The target is nucleoid-associated protein ENX17_00270, from unclassified Elusimicrobiota.

Target sequence: MDIFKLMKEATAMKSKLTQMEKELKNKIVETDLNGVKIKMNGKMELIELKLSPQLLTENINKIETTIFTAIQQTIKKSQEIMAEETKKITGGINIPGLM

Starting nanobody, numbered sequentially along the chain: QVQLVESGGGLVQAGDSLRLACAASGITEGIIAWGWFRQAPGKEREYIARIYWDGGSTYYADSVKGRYTISRDNAKNTAYLQMNSLKPEDTANYYCAAVRLYYAGGFFPLPPYWGQGTQVTVSS

Predicted structure:
């Protein structure tokens, strides 16, 4: 069936999008907030979490709030990189399921 | 659900031009490629043109190359086929198709969507 020729040609564009996804895994964002260091890649995968001795002198509520805030900030940075790369590659189209 | 509706067909004379449109409605996100096909009476369906969503790469069958131009307008979710220097041999039912992707830990194709067709008749 001739539709399979169109589907086959679309496979090359799938490969282009898949390569973009691989490159996002190599892009690192980080936050260093009041003794919490977070690293994530462009796919929001957590790479590193480190706490300073200085933070450990705070009460438990402060420690938890600081970690939570640092994680939220790092997620935003990762989402911004994802949005930038998606815009470059897709020309602005929205692909269902992609952040 | 994606629905494709072709328009712009009709009866013309040899040498004339026509512009076909294929409008997508419903959930149109993730359309990565548009294709045009035609089927003449008694013949198998022919794949004649394709454009990717980014407008960069096009394909044309030898039978229409140089006479047909495919384009798209992503804001309107519409593909177009400009047909110039029409010949009686171009008489056919013209169909558009769209290929969508979705993302779920990778990019996956959905089954392609088809229009119902629009008839083009070129008299000598």
């Amino acid at each position: 069936m001739d539709i399979f020729k169109l589907m086959k040609e679309a496979t090359a564009m799938k490969s282009k999008l898949t390569q973009m996804e691989k490159e996002l895994k190599n892009k690192i964002v980080e936050t260093d907030l009041n003794g919490v260091k977070i690293k994530m890649n462009g796919k929001m995968e957590l790479i590193e979490l480190k706490l300073s001795p200085q933070l450990l002198t705070e009460n438990i509520n402060k420690i938890e709030t600081t970690i939570f805030t640092a994680i939220q900030q790092t997620i935003k940075k990762s989402q911004e990189i994802m949005a930038e790369e998606t815009k470059k590659i897709t020309g602005g189209i929205n692909i269902p399921g992609l952040m | 659900q994606v629905q494709l509706v072709e328009s712009g067909g009709g009866l013309v004379q040899a040498g004339d031009s026509l512009r076909l449109a294929c409008a997508a409605s419903g959930i149109t996100e993730g359309i990565i490629a548009w294709g045009w096909f035609r089927q003449a009476p008694g013949k198998e369906r022919e794949y004649i043109a394709r454009i990717y969503w980014d407008g960069g790469s096009t394909y044309y069958a030898d039978s229409v190359k140089g006479r047909y131009t495919i384009s798209r307008d992503n804001a309107k979710n519409t593909a177009y086929l400009q047909m110039n220097s029409l010949k009686p041999e171009d008489t056919a039912n013209y169909y558009c198709a769209a290929v969508r992707l979705y993302y779920a830990g990778g990019f996956f194709p959905l089954p392609p969507y088809w229009g119902q067709g629009t008839q083009v008749t070129v008299s000598s």

Every structure and binding outcome here comes from computer modeling rather than measurement.

## Mutant 1: positions 30, 35, 102 and 110

On this prediction, changing the binder's G to Q at position 30, G to R at 35, Y to L at 102 and L to I at 110 would weaken binding. In the parent, here the starting design, G30 in CDR1 makes a backbone-to-backbone hydrogen bond with target N94, while the other three only graze the target. Replacing glycines may crowd the interface, but the mutant cannot be placed reliably, so the cause stays open. The edits are dropped.

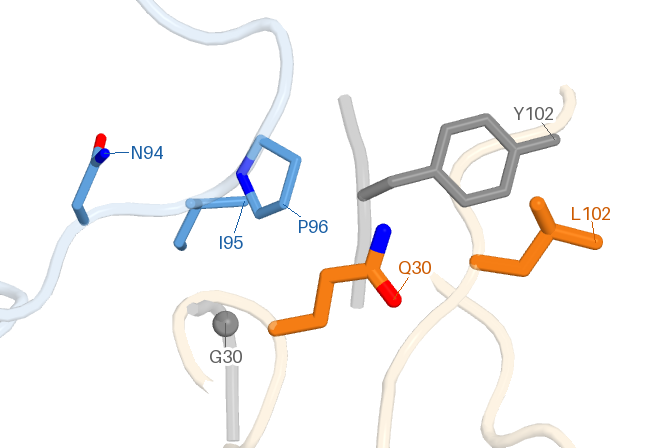
G to Q at 30 and Y to L at 102, overlaid on the parent's pose near target N94, I95 and P96, with old side chains gray, new ones orange and target residues blue. In every panel, a dashed line is a polar contact in that particular model; only those that persist from model to model count as bonds in the text.

## Mutant 2: positions 29 and 52

Predicted binding after E to H at position 29 and Y to R at 52 is stronger. H29 keeps the glutamate's contacts with target N94 and P96. In CDR2, Y52 lay against target E9 and M13 and hydrogen-bonded to E9's backbone; R52 retains only the packing on E9. A positive side chain plausibly suits that acidic neighbor, although it also sits near the target's positive K16, and binder R45 loses its salt bridge to target D2. The pair becomes the new parent, with the credit undivided.

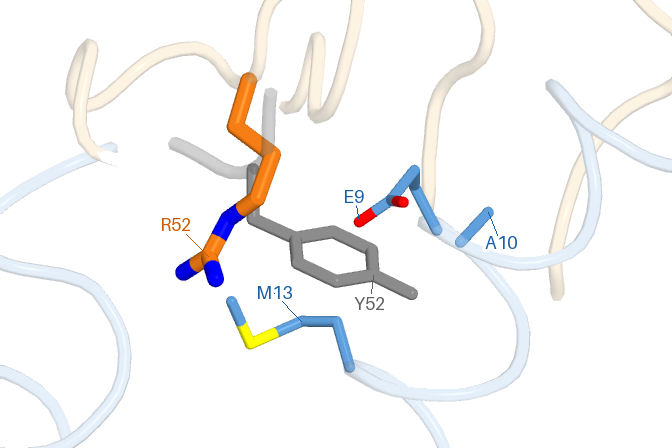
Y to R at 52, with target E9, A10 and M13.

## Mutant 3: positions 29 and 109

With H to E at position 29 and P to E at 109, the predicted binding outlook is positive. The restored E29 touches target P96 but not N94. In CDR3, P109 rested on target A10 and K14, whereas E109 finds no lasting partner. Its neighbor F108, however, now reaches target L17 and T18, so removing the rigid proline may let the loop settle differently. Both edits carry forward.

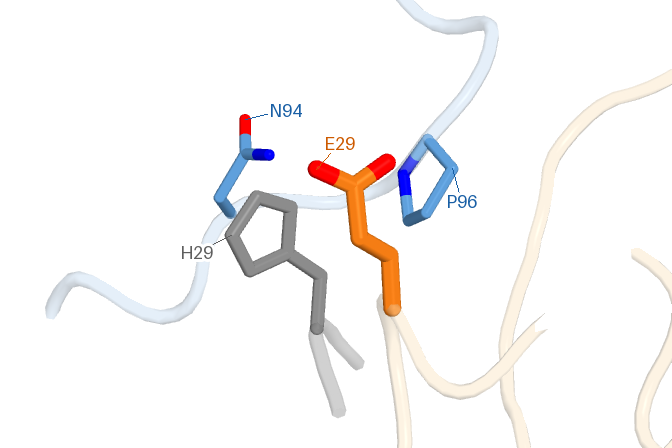
H to E at 29, with target N94 and P96.

## Mutant 4: position 110

On this prediction, L to V at position 110 would strengthen binding. The leucine spread across target M7, A10, T11 and K14; valine touches only A10 and K14. Meanwhile, binder E109 gains a salt bridge to K14. A compact side chain may let CDR3 sit better against this helix, even though it covers less of it. V110 joins the parent.

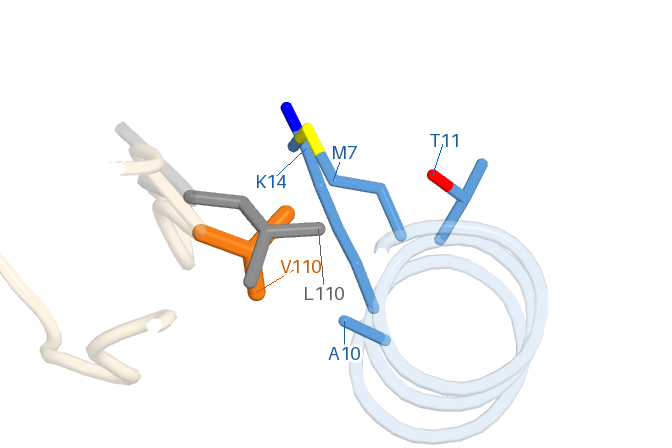
L to V at 110, with target M7, A10, T11 and K14.

## Mutant 5: positions 35, 50, 52 and 101

Binding after G to E at position 35, R to Q at 50, R to Y at 52 and L to W at 101 is predicted to be much weaker. No dependable pose emerges. The edits remove R50's salt bridge to target E9 and put a bulky ring where L101 met target L17 and I95. Losing two arginines while adding an acid could suit the area around E9 poorly. The parent stays.

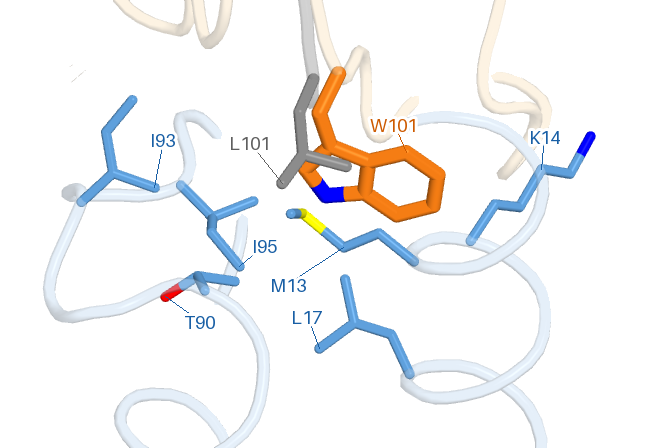
L to W at 101, overlaid on the parent's pose near target M13, L17 and I95.

## Mutant 6: positions 31, 32, 101 and 106

For I to Q at position 31, I to E at 32, L to I at 101 and G to S at 106, the computed binding outlook is strongly negative. Positions 31 and 106 remain peripheral, and I101 trades target L17 for M13. E32 inherits the isoleucine's contacts with target A10 and I93, placing a charge against nonpolar side chains. That is a plausible cost, as is the lost bridge from binder E109 to target K14. None is kept.

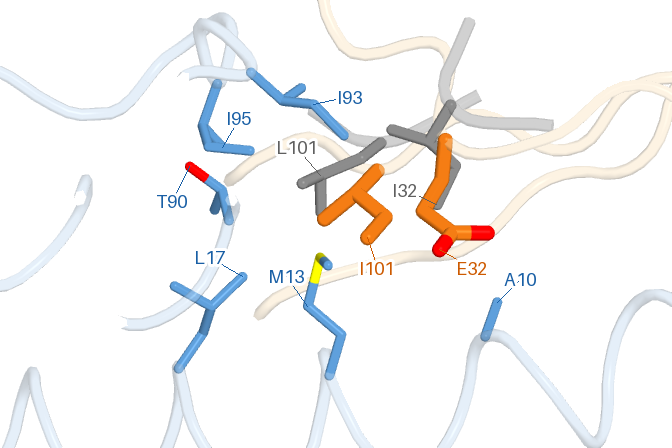
L to I at 101 and I to E at 32, with target A10, M13, L17, I93 and I95.

## Mutant 7: positions 29, 30, 53 and 99

On this prediction, E to I at position 29, G to L at 30, W to L at 53 and V to L at 99 would weaken binding greatly. In the parent, E29, G30 and W53 line the target's loop from G92 to P96, and V99 meets target L6. Leucine cannot match tryptophan's broad face, but without a trustworthy pose no single edit can be blamed. The parent is unchanged.

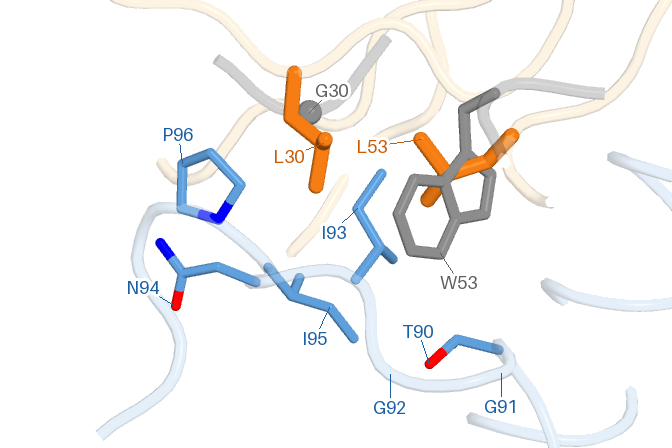
W to L at 53 and G to L at 30, overlaid on the parent's pose beside target residues T90 to P96.

## Mutant 8: positions 102 and 103

Modeled binding after Y to L at position 102 and Y to W at 103 is weaker. L102 still rests on target P96. W103 preserves the backbone hydrogen bond to P96 and the packing on target E21, G97 and L98, but loses tyrosine's hydrogen bond to E21. Binder F108 also slips off target T18 and L98, suggesting that the loop fits less well. Both edits are discarded.

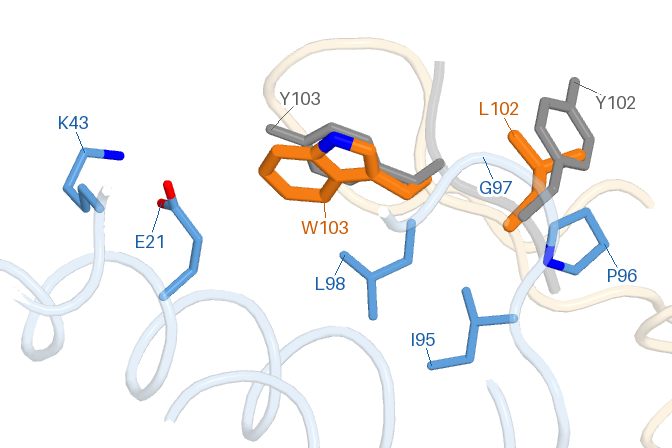
Y to W at 103 and Y to L at 102, with target E21, P96, G97 and L98.

## Mutant 9: positions 30, 32, 103 and 110

G to I at position 30, I to V at 32, Y to N at 103 and V to L at 110 give a sharply negative predicted outlook. I30 and V32 both find nonpolar contacts, but the short N103 only skims the target's loop, losing tyrosine's hydrogen bonds to target E21 and P96. L110 also undoes an earlier gain, and framework residues F37 and Y47 leave target L6. The parent stands.

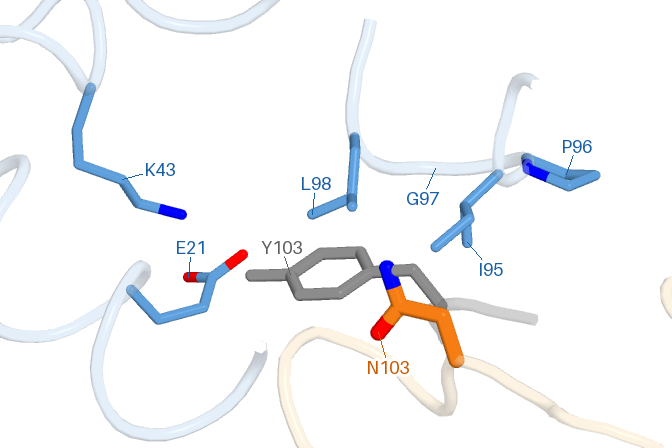
Y to N at 103, with target E21, P96, G97 and L98.

## Mutant 10: positions 50 and 102

On this prediction, R to F at position 50 and Y to D at 102 would reduce binding. F50 lies against target L6 and E9 but cannot replace arginine's salt bridge to E9. D102 keeps the contact with target P96, though it offers a charge where a ring once met the proline. Either mismatch could matter, and neither edit is kept.

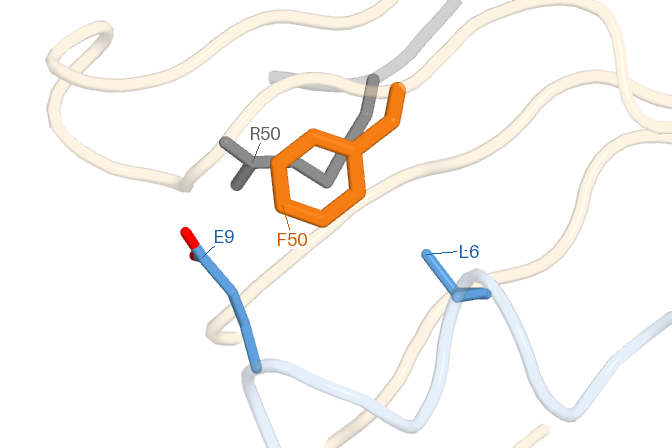
R to F at 50, with target L6 and E9.

## Mutant 11: position 108

Predicted binding after F to L at position 108 is weaker. Phenylalanine spans target L17, T18 and E21 on the helix and I95 and L98 on the loop. Leucine touches only target K14 and L17, adding a backbone hydrogen bond to K14, while binder E109 loses its salt bridge there. The ring's value seems to lie in reaching helix and loop together. F108 stays.

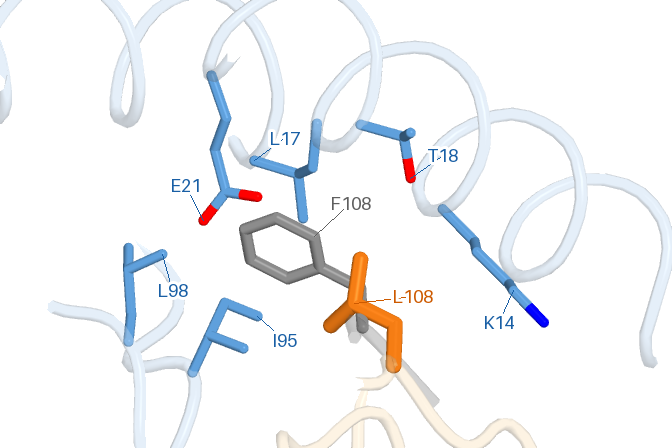
F to L at 108, with target K14, L17, T18, E21, I95 and L98.

## Mutant 12: positions 31 and 101

The computed binding outlook for I to S at position 31 and L to I at 101 is roughly neutral. Either residue at 31 only brushes target I93. I101 keeps target I95 and exchanges L17 for M13, one hydrophobic partner for another. Both edits appear tolerated, which suggests that I101 was not the main trouble in mutant 6. The parent is retained.

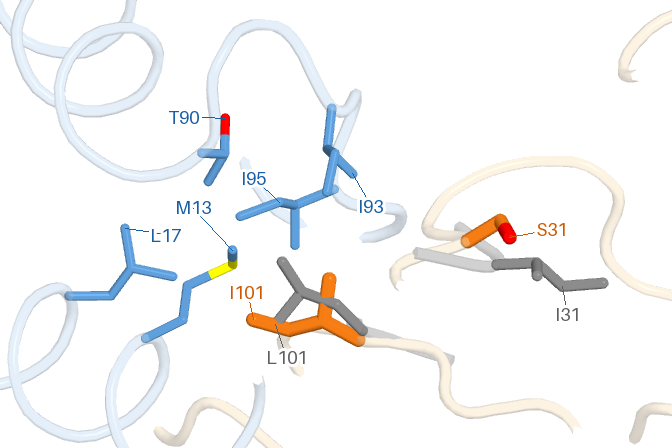
L to I at 101 and I to S at 31, with target M13, L17, I93 and I95.

## Mutant 13: positions 30, 31, 32 and 108

On this prediction, G to N at position 30, I to F at 31, I to V at 32 and F to A at 108 would make binding far weaker. The edited CDR1 still touches the target, but A108 holds none of phenylalanine's contacts, and binder L101 loses target L17 and I95. This fits the lesson of mutant 11, although the other edits may contribute. All are dropped.

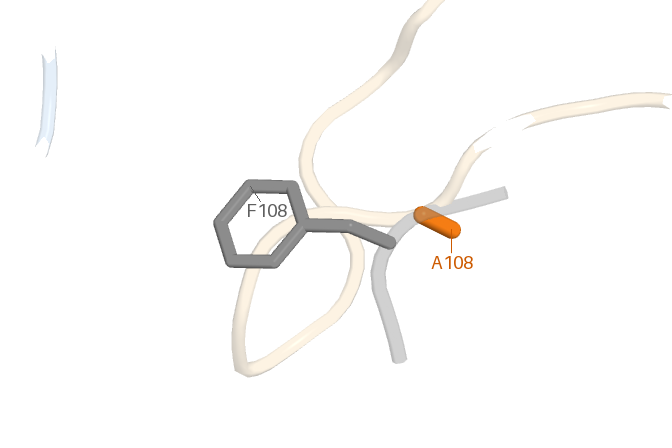
F to A at 108, with the parent overlaid on the mutant's pose and no target residue near enough to draw.

## Mutant 14: positions 33, 101, 107 and 111

Binding after A to S at position 33, L to I at 101, F to G at 107 and P to K at 111 is predicted to be stronger. I101 shifts from target L17 and I95 to M13 and K14, and S33 sits lightly by target L6 and E9. Positions 107 and 111 have no stable target contact before or after. The contacts do not readily explain the gain; glycine and the loss of a proline may help CDR3 adjust. This mutant becomes the parent.

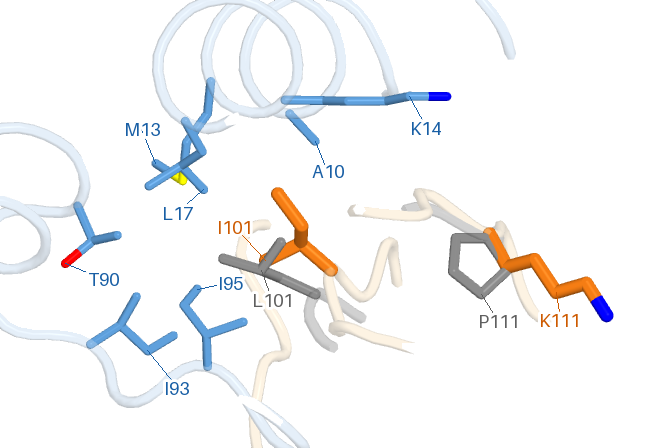
L to I at 101 and P to K at 111, with target M13, K14, L17 and I95.

## Mutant 15: position 102

For Y to F at position 102, the predicted binding outlook is about neutral. Both rings rest on target P96, a common pairing of aromatic and proline, so the hydroxyl seems dispensable. The parent keeps Y102.

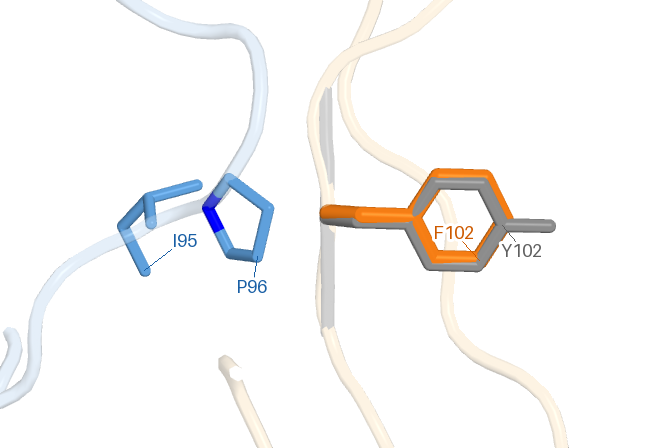
Y to F at 102, with target I95 and P96.

## Mutant 16: positions 29, 32, 50 and 110

On this prediction, E to P at position 29, I to Y at 32, R to M at 50 and V to I at 110 would weaken binding. P29 loses the hydrogen bond to target N94, Y32 leaves the patch of target A10, M13 and I93, and M50 gives up the salt bridge to target E9. I110 adds target M7 and T11, resembling the earlier leucine, but the extra contact evidently does not offset the losses. The parent stays.

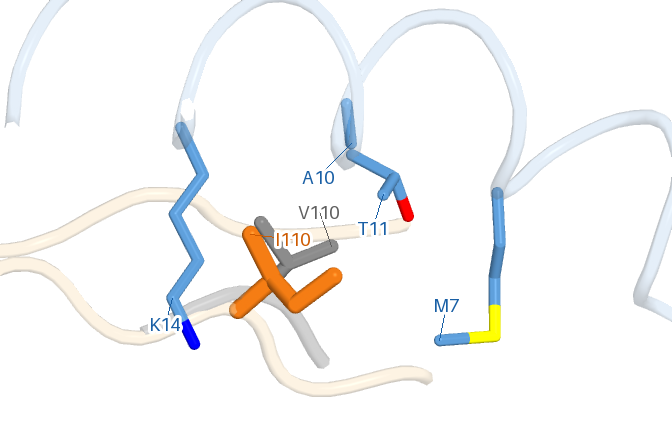
V to I at 110, with target M7, A10, T11 and K14.

## Mutant 17: position 32

Modeled binding after I to V at position 32 is about the same. Valine reaches target A10, M13 and I93 just as isoleucine does, so either branched hydrophobic residue seems adequate. This also makes V32 an unlikely culprit in mutants 9 and 13. I32 is retained.

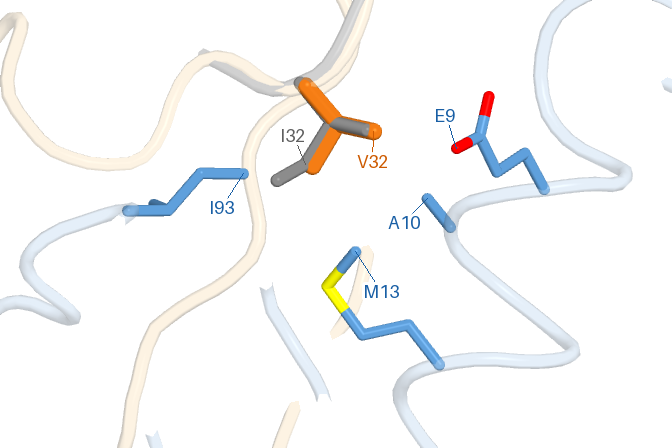
I to V at 32, with target E9, A10, M13 and I93.

## Mutant 18: positions 101 and 103

With I to P at position 101 and Y to H at 103, the computed binding outlook is strongly negative. P101 abandons target M13 and K14 for I95. H103 keeps the hydrogen bonds to target E21 and P96 but no longer packs against E21. Those bonds alone are apparently insufficient: the smaller ring, a backbone constrained by proline, or both may be responsible. Neither edit is kept.

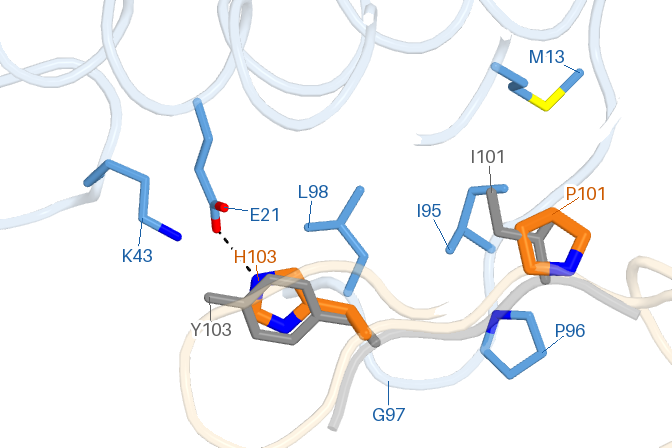
Y to H at 103 and I to P at 101, with target M13, E21, I95, P96 and L98.

## Mutant 19: positions 31, 33, 52 and 102

On this prediction, I to Y at position 31, S to R at 33, R to F at 52 and Y to T at 102 would weaken binding. Y31 stays peripheral, and T102 meets target P96 without a ring. F52 loses the salt bridge that R52 makes to target E9 in this parent. R33 supplies a new one and hydrogen-bonds to the backbone of target L6, yet binder Y47 loses target D2 and L6. Moving the charge may disturb the framework's fit. The edits are dropped.

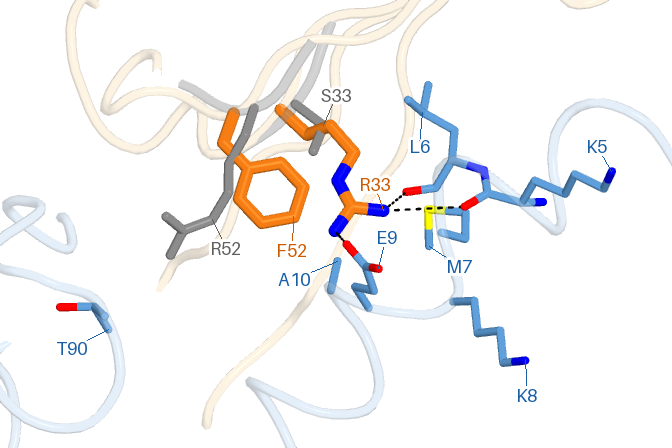
S to R at 33 and R to F at 52, with target L6, E9 and A10.

## What the target wants

The best design is mutant 14, predicted to bind far better than the start, with a confidently modeled interface. It carries S33, R52, I101, G107, E109, V110 and K111.

Its sequence: QVQLVESGGGLVQAGDSLRLACAASGITEGIISWGWFRQAPGKEREYIARIRWDGGSTYYADSVKGRYTISRDNAKNTAYLQMNSLKPEDTANYYCAAVRIYYAGGGFEVKPYWGQGTQVTVSS

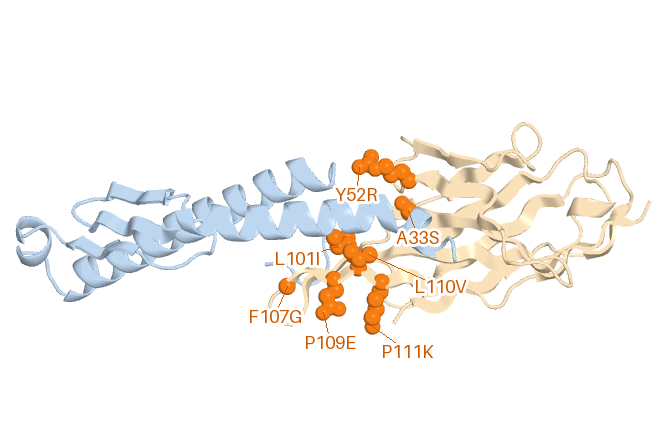
The final complex, with the target pale blue, the binder pale orange and side chains changed from the start as orange spheres.

The predictions favor a binder that holds the target's helix and its I93 to L98 loop together. F108 spans both, and even leucine falls short there. Y103 combines packing with hydrogen bonds to target E21 and P96, and every mutant replacing it fares worse, though always alongside other edits. Position 102 accepts tyrosine or phenylalanine against target P96.

Along the helix, the models favor modest hydrophobic side chains: isoleucine or valine at 32, isoleucine or leucine at 101, and valine over leucine at 110. They also favor arginines at 50 and 52, paired with target E9. Binder F37, Y47, P112 and W114 cover the target's N-terminal end but were never varied, while E29 and W53 line its loop.

The predictions argue against shrinking F108 and, less directly, against a charge or large ring at 32, proline at 101, removing the arginines facing target E9, or replacing G30 or G35. Those warnings come from combined edits, so they remain inferences.